# Side-chain changes in a minibinder against a CAP domain-containing protein

The target was a CAP domain-containing protein from Pseudomonadales.

Target sequence: MLITALRPRMMVLLVSIGLPAVEAASTESVPAEQWKSTGLDLLERVNAVRAAPRNCGEKLYPAAAPLAWSDRLAQAAFDHSRDMVMHNTLSHAGSDGSDLGARVSRTGYRWQAIGENIASGQVEVEKTLAGWLSSPGHCANIMNSQFTEMGAAYAMGEQGSAAIYWTQVFATAP

Starting binder sequence: VNERDFPPELLARAYELARALARSGPGGRRRRVRLERIDGALAVVVEEEDERGRVRPASTVAMRPER

Structure prediction before any mutation:
Amino acid sequence: MLITALRPRMMVLLVSIGLPAVEAASTESVPAEQWKSTGLDLLERVNAVRAAPRNCGEKLYPAAAPLAWSDRLAQAAFDHSRDMVMHNTLSHAGSDGSDLGARVSRTGYRWQAIGENIASGQVEVEKTLAGWLSSPGHCANIMNSQFTEMGAAYAMGEQGSAAIYWTQVFATAP
Amino acid sequence: VNERDFPPELLARAYELARALARSGPGGRRRRVRLERIDGALAVVVEEEDERGRVRPASTVAMRPER
Repeated sequence: MLITALRPRMMVLLVSIGLPAVEAASTESVPAEQWKSTGLDLLERVNAVRAAPRNCGEKLYPAAAPLAWSDRLAQAAFDHSRDMVMHNTLSHAGSDGSDLGARVSRTGYRWQAIGENIASGQVEVEKTLAGWLSSPGHCANIMNSQFTEMGAAYAMGEQGSAAIYWTQVFATAP
Repeated sequence: VNERDFPPELLARAYELARALARSGPGGRRRRVRLERIDGALAVVVEEEDERGRVRPASTVAMRPER
């Protein structure tokens, strides 16, 4: 029986409540005002980039109108960043089987077109954006003139093995 | 993806984008571009090879037919 070997020692260790349970600082989730503030900073940088023509790979994209912030798109982005942190997985597929369309639609956002950029590893918004701009597919999403709104977020894992996951969501409202 | 489910003009836009993204990779990274259906829309999905040779999702764009 494979249960017996772990139970006695694990149970005693768990019952050893003498541990100072106060250490939680390294396990805190990023507050909503912090990741949203960073997402708004990203939006300003994205709009600066959209203001001039840019090559995404070999294709030249003309300047595009500035994007407006959407709290619903930001919520979809944050939920997905958290999901990626919790599962240590960089994927456009959610752990619940959701795709981008489902995640955006369940916020109540009605959309004609949507796009998503994801990344992991960089803690700085400027470096995350630079990484996306150097990738033709991500760059094409950023320069897409059909999009009118954006939301973005990041989430972090716990201290010691933390990974940072970014999600940027674009949309065209009907 | 079943192409009959989408208007020809939408397919043409998706294929043009897919070709552009597949060709614009002289930066040494390999890319795979595919079409998918997501939430009733036609999606162009781009995956890029990371520095260790693993294919990673890079970007997704989905569009619905115009009314």

All structures and binding outcomes described here were predicted by computation, not measured.

## L21D + E66R

Binder L21, in the helix, lightly touched target P136, G137 and A140, while loop residue E66 grazed target Q112. L21D + E66R was predicted to make the binder inferior to the incumbent, the starting design. No reliable bound structure emerged. A carboxylate may suit that largely nonpolar patch poorly, but neither change was isolated.

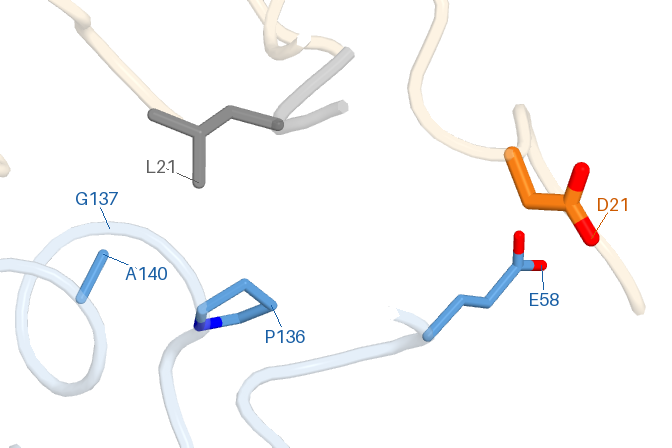
L21D overlaid on the earlier design's pose near target E58, P136, G137 and A140, with the old side chain gray, the new one orange and target residues blue. Only one of the repeated predictions is pictured each time, with dashes for its possible hydrogen bonds; the text goes by what most predictions agree on, which may be fewer bonds.

## R23Y + A41D

Binder loop residue R23 brushed target E58, and A41, in the second strand, packed against target W111. Against the incumbent, this candidate lost heavily on predicted affinity. Its placement was uncertain. Removing a positive charge near E58 or pressing a negative one against tryptophan could each have been costly.

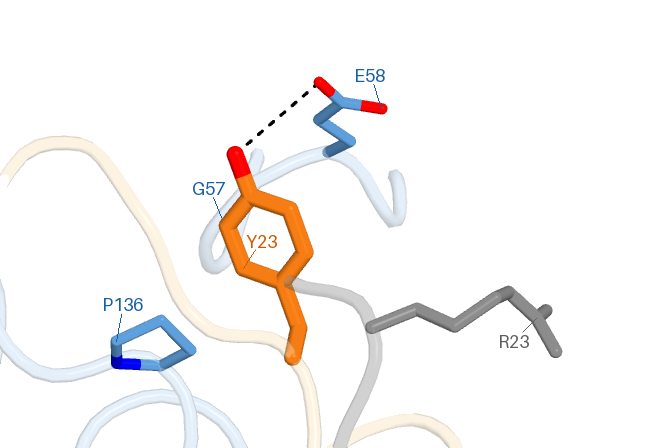
R23Y near target G57, E58 and P136.

## L17Y + T60V

Binder L17, in the helix, grazed target Y61. T60, in the third strand, packed against target H92 and hydrogen-bonded through its backbone to target E116 and N141. In silico, the pair looked like an upgrade and became the incumbent.

V60 kept those contacts, suggesting that the threonine hydroxyl was dispensable. Y17 lightly reached target Y61, A140, N141 and N144. Binder A62 gained packing on target I114, while binder S24 lost it on target P136. The larger ring or valine's strand preference may have helped, but their contributions could not be separated.

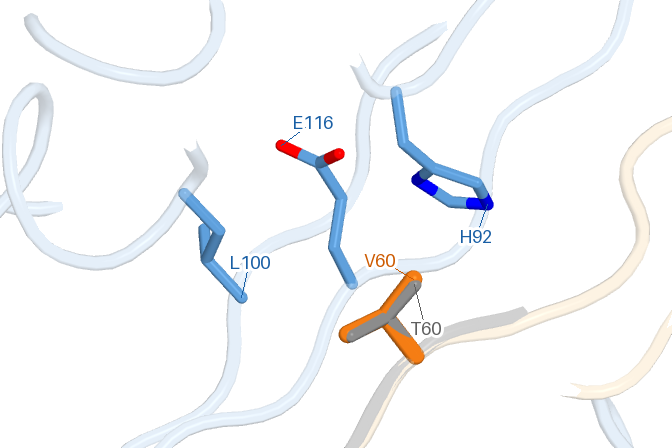
T60V near target H92, L100 and E116.

## S59N

Binder S59, in the third strand, hydrogen-bonded to the target G137 backbone and packed against G137 and H138. Predicted affinity was compromised by S59N. Asparagine kept the G137 contacts but lost the H138 packing, suggesting that the smaller serine fitted better.

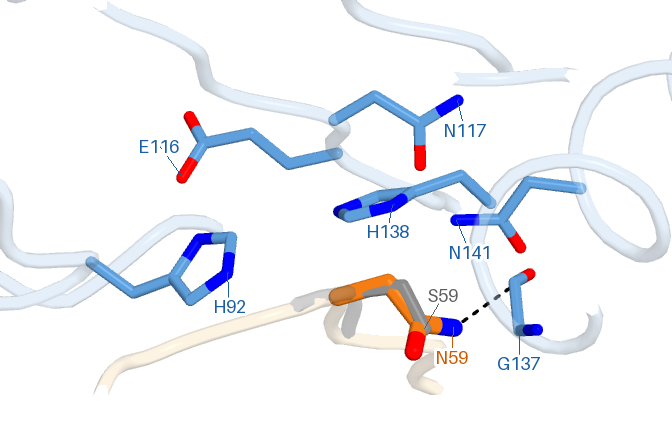
S59N near target H92, E116, N117, G137, H138 and N141.

## V61E

Binder V61, in the third strand, lightly touched target I114, G115, N141, N144 and F147. The computed call for V61E was worse binding. Glutamate hydrogen-bonded to target N144 and packed against F147, but binder A62 lost its packing on target I114. The new bond probably did not repay the cost of placing a charge in partly hydrophobic surroundings.

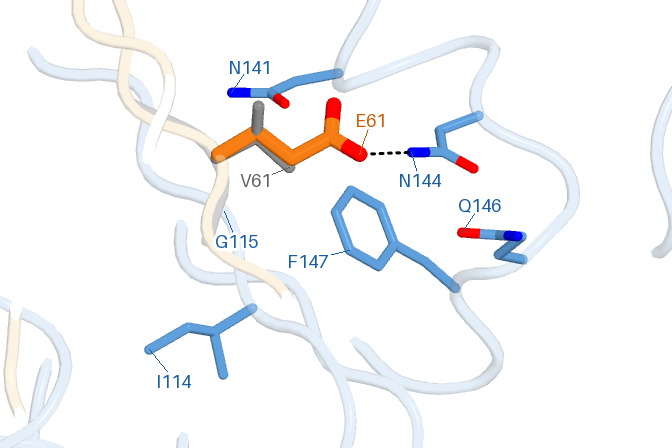
V61E near target I114, G115, N141, N144, Q146 and F147.

## I38K

Binder I38, in the first strand, packed against target D99. With I38K, modelled association was disfavored relative to the incumbent. Lysine still packed there but formed no salt bridge, and neighboring binder D39 lost its contacts with target G101, S105 and W111. Branched isoleucine may have supported the local structure better.

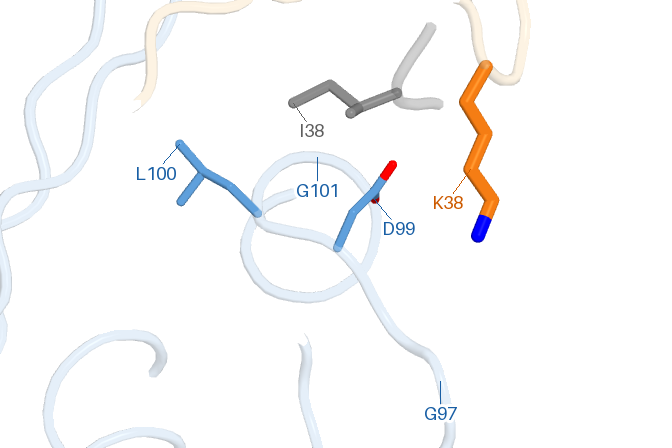
I38K near target G97, D99, L100 and G101.

## G28Q

Binder G28 lay in a loop without persistent target contact. G28Q was predicted to make the binder far superior to the incumbent, and it was carried forward. Glutamine only grazed target E58, and the backbone of binder A58 gained a hydrogen bond to target H92. These modest additions did not readily explain so large an effect, although replacing glycine may have steadied the loop.

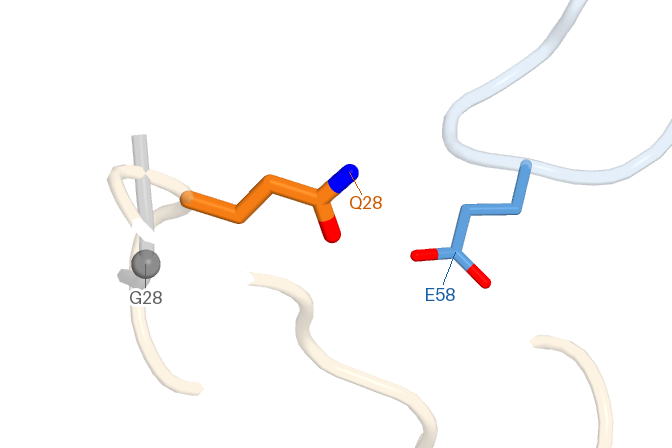
G28Q near target E58.

## R56Y + E66K

Binder R56, in the third strand, brushed target L90 and S120, and E66 grazed target Q112. This candidate lost to the incumbent on predicted affinity. Y56 made no lasting contact, while K66 still grazed Q112. Neither the small loss of contact nor the charge changes could be singled out as the cause.

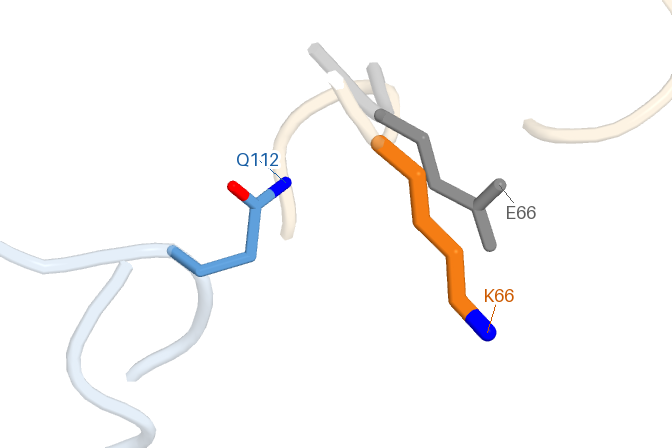
E66K near target Q112.

## P65R + E66L

In the binder's terminal loop, the P65 backbone hydrogen-bonded to target Q112, which E66 also brushed. In silico, P65R + E66L looked like a downgrade. R65 lost steady contact, L66 barely reached Q112, and binder R64 lost a backbone hydrogen bond to Q112. Proline's rigidity may have positioned the strand's end, though E66L could also have contributed.

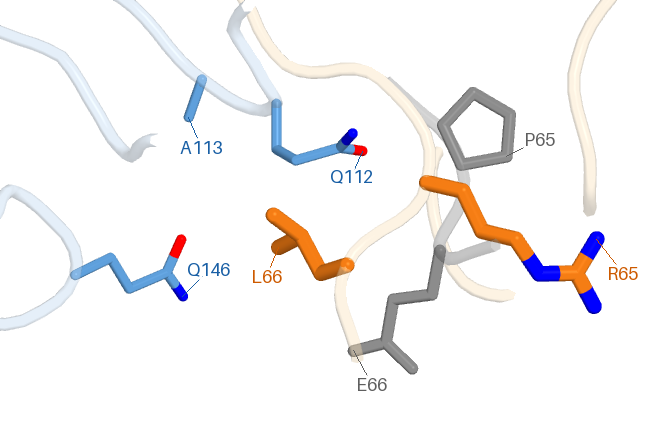
P65R + E66L near target Q112, A113 and Q146.

## D39G + R64I

Binder loop residue D39 packed against target G101 and W111 and hydrogen-bonded to S105 and, through its backbone, D99. Binder R64, in the third strand, packed against target W111 and hydrogen-bonded to its backbone and to Q112. Predicted affinity was severely compromised by the pair.

G39 kept only the D99 bond. I64 packed against W111 and Q112 and retained backbone pairing with Q112, but the other hydrogen bonds disappeared. Losing polar side chains around W111 plausibly mattered, although this candidate alone could not show which.

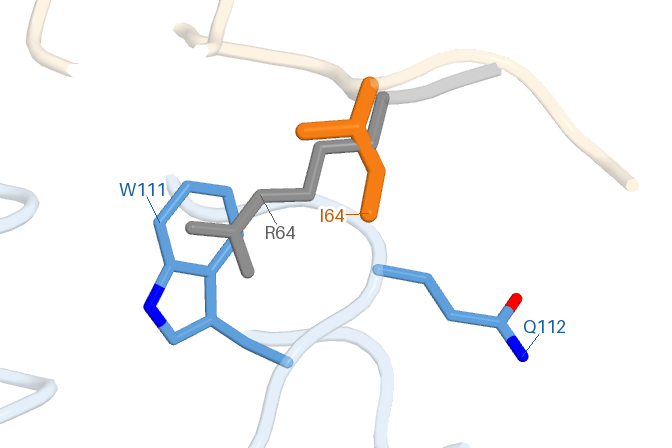
R64I near target W111 and Q112.

## A20Y

Binder A20, in the helix, only grazed target K59. The computed call for A20Y was better binding, and it became the incumbent. Tyrosine hydrogen-bonded to the target C56 backbone and packed against E58, K59 and Y61, while binder D39 lost its bond to target D99. The ring probably filled space that alanine could not reach, with the hydroxyl adding a polar anchor.

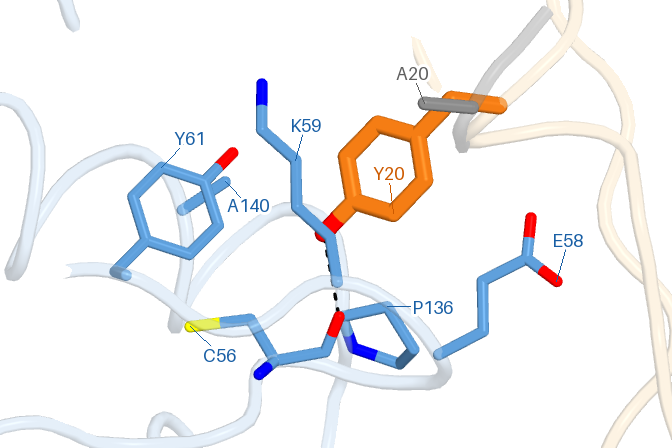
A20Y near target C56, E58, K59, Y61, P136 and A140.

## R56Q

Binder R56 still lightly touched target L90 and S120. With R56Q, modelled association was on par with the incumbent, which was retained. Glutamine brushed only L90, suggesting that arginine's charge contributed little here.

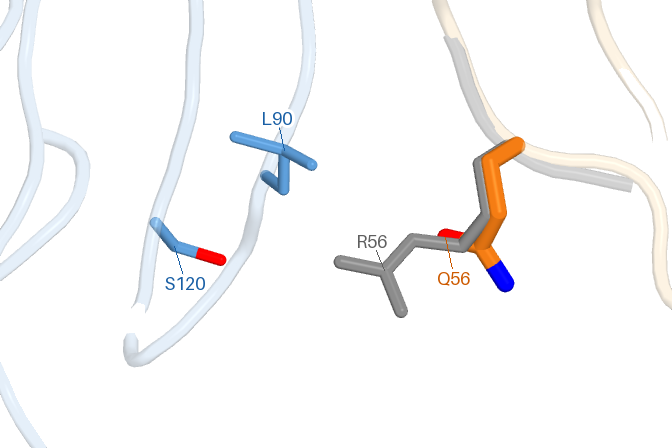
R56Q near target L90 and S120.

## D39G

Binder D39 packed against target G101 and W111 and hydrogen-bonded to S105. D39G alone was predicted to leave the binder level with the incumbent, and it was not adopted. Glycine merely grazed target D99, and binder Y20 lost its packing on target Y61. The aspartate's contacts thus appeared dispensable. This pointed to R64I as the likelier cause of the D39G + R64I loss, although that candidate lacked Y20.

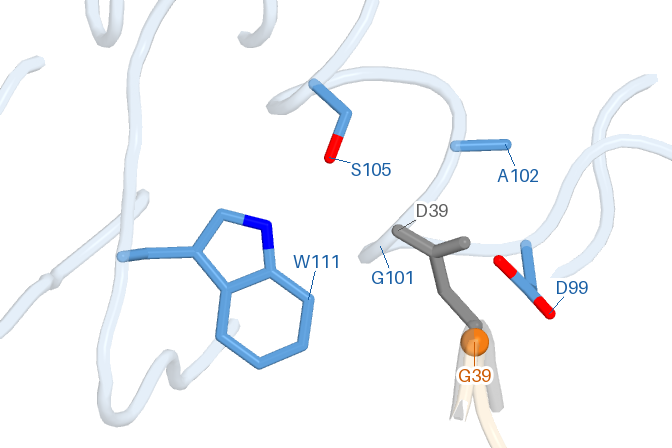
D39G near target D99, G101, A102, S105 and W111.

## R29P

Binder loop residue R29 had no persistent target contact. R29P tied with the incumbent on predicted affinity and was not kept. Proline also made no steady contact, and the loop apparently tolerated its rigidity.

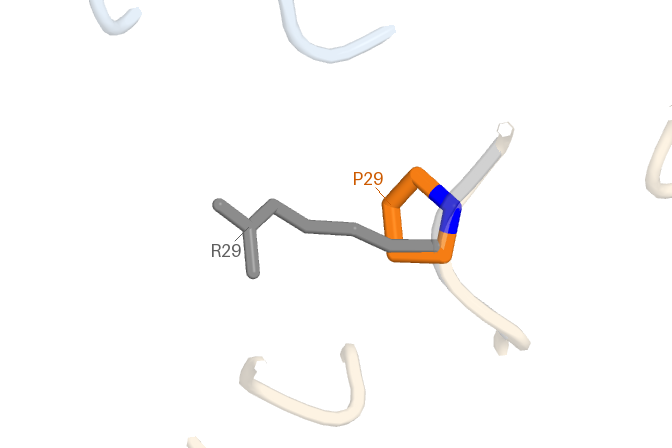
R29P, with no target residue close enough to be drawn.

## A41G

Binder A41 packed against target W111 from the second strand. In silico, A41G looked like a large downgrade. Glycine lost that contact. Binder Y17 and D39 lost packing on target A140 and G101, respectively, and binder R23 lost a salt bridge with target E58. Binder I38 and A62 gained packing on target G101 and I114.

The methyl group probably both seated the binder against W111 and stabilized the strand. Aspartate would also lack that small nonpolar surface, consistent with the R23Y + A41D result.

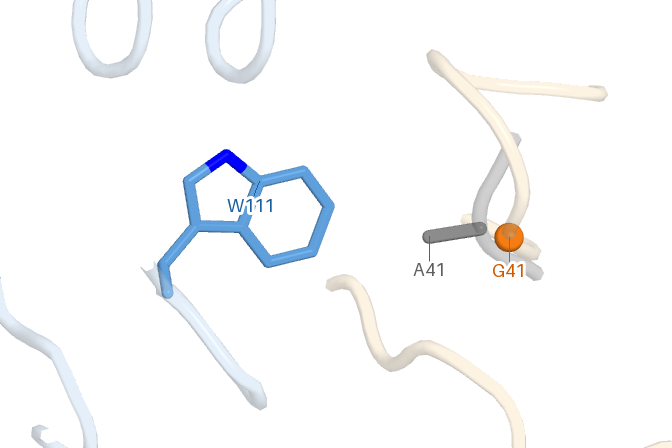
A41G near target W111.

## R13K

Binder R13, in the helix, only brushed target Q146 in the incumbent. Predicted affinity was essentially unaltered by R13K, and the incumbent stayed. Lysine made no lasting contact, suggesting that this peripheral interaction mattered little.

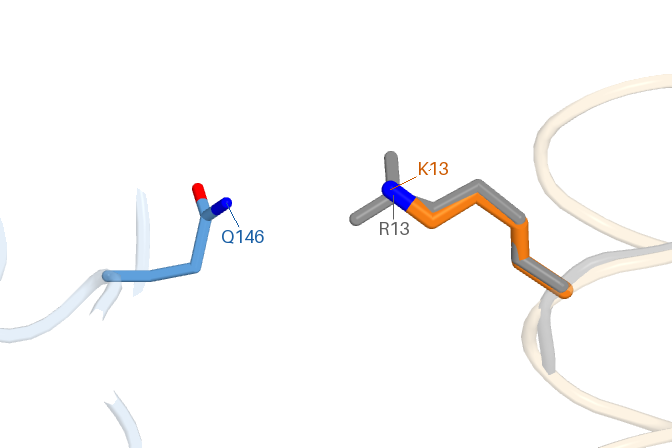
R13K near target Q146.

## Final design and target preferences

The best design carried L17Y + A20Y + G28Q + T60V. It had a confidently modelled interface and was predicted to bind far better than the start.

Final binder sequence: VNERDFPPELLARAYEYARYLARSGPGQRRRRVRLERIDGALAVVVEEEDERGRVRPASVVAMRPER

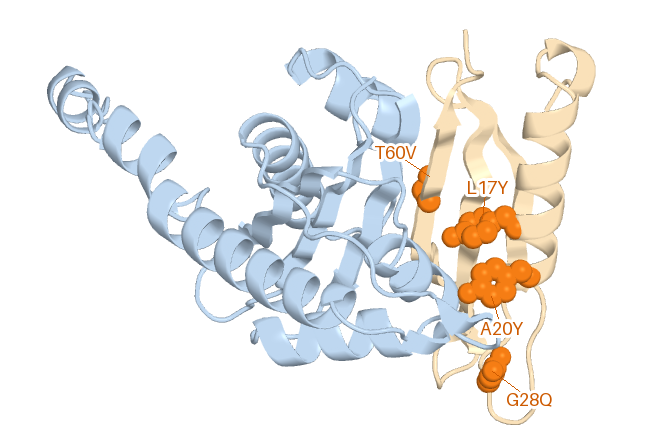
The final complex, with the target pale blue, the binder pale orange and side chains that differ from the start shown as orange spheres.

The predictions favored a binder whose third strand paired with the target's, with the backbones of binder V60, A62 and R64 bonding to target E116, I114 and Q112. Along that strand, they favored small serine at 59 against target G137 and H138, valine over glutamate at 61, and probably arginine at 64 to reach the target W111 backbone. Binder position 41 appeared to need a small nonpolar side chain against W111, and isoleucine was preferred to lysine at 38.

Beyond these strands, the predictions favored tyrosine at binder position 20, against target C56, E58, K59 and Y61, and glutamine over glycine at 28. Y17 and V60 were supported only as a pair. Binder positions 13, 29, 39 and 56 each tolerated a substitution.

The clearest changes to avoid were glycine at binder position 41, asparagine at 59 and added charge at 38 or 61. Retaining binder L21, R23, P65 and E66 also appeared prudent, although each was changed only in a disfavored pair.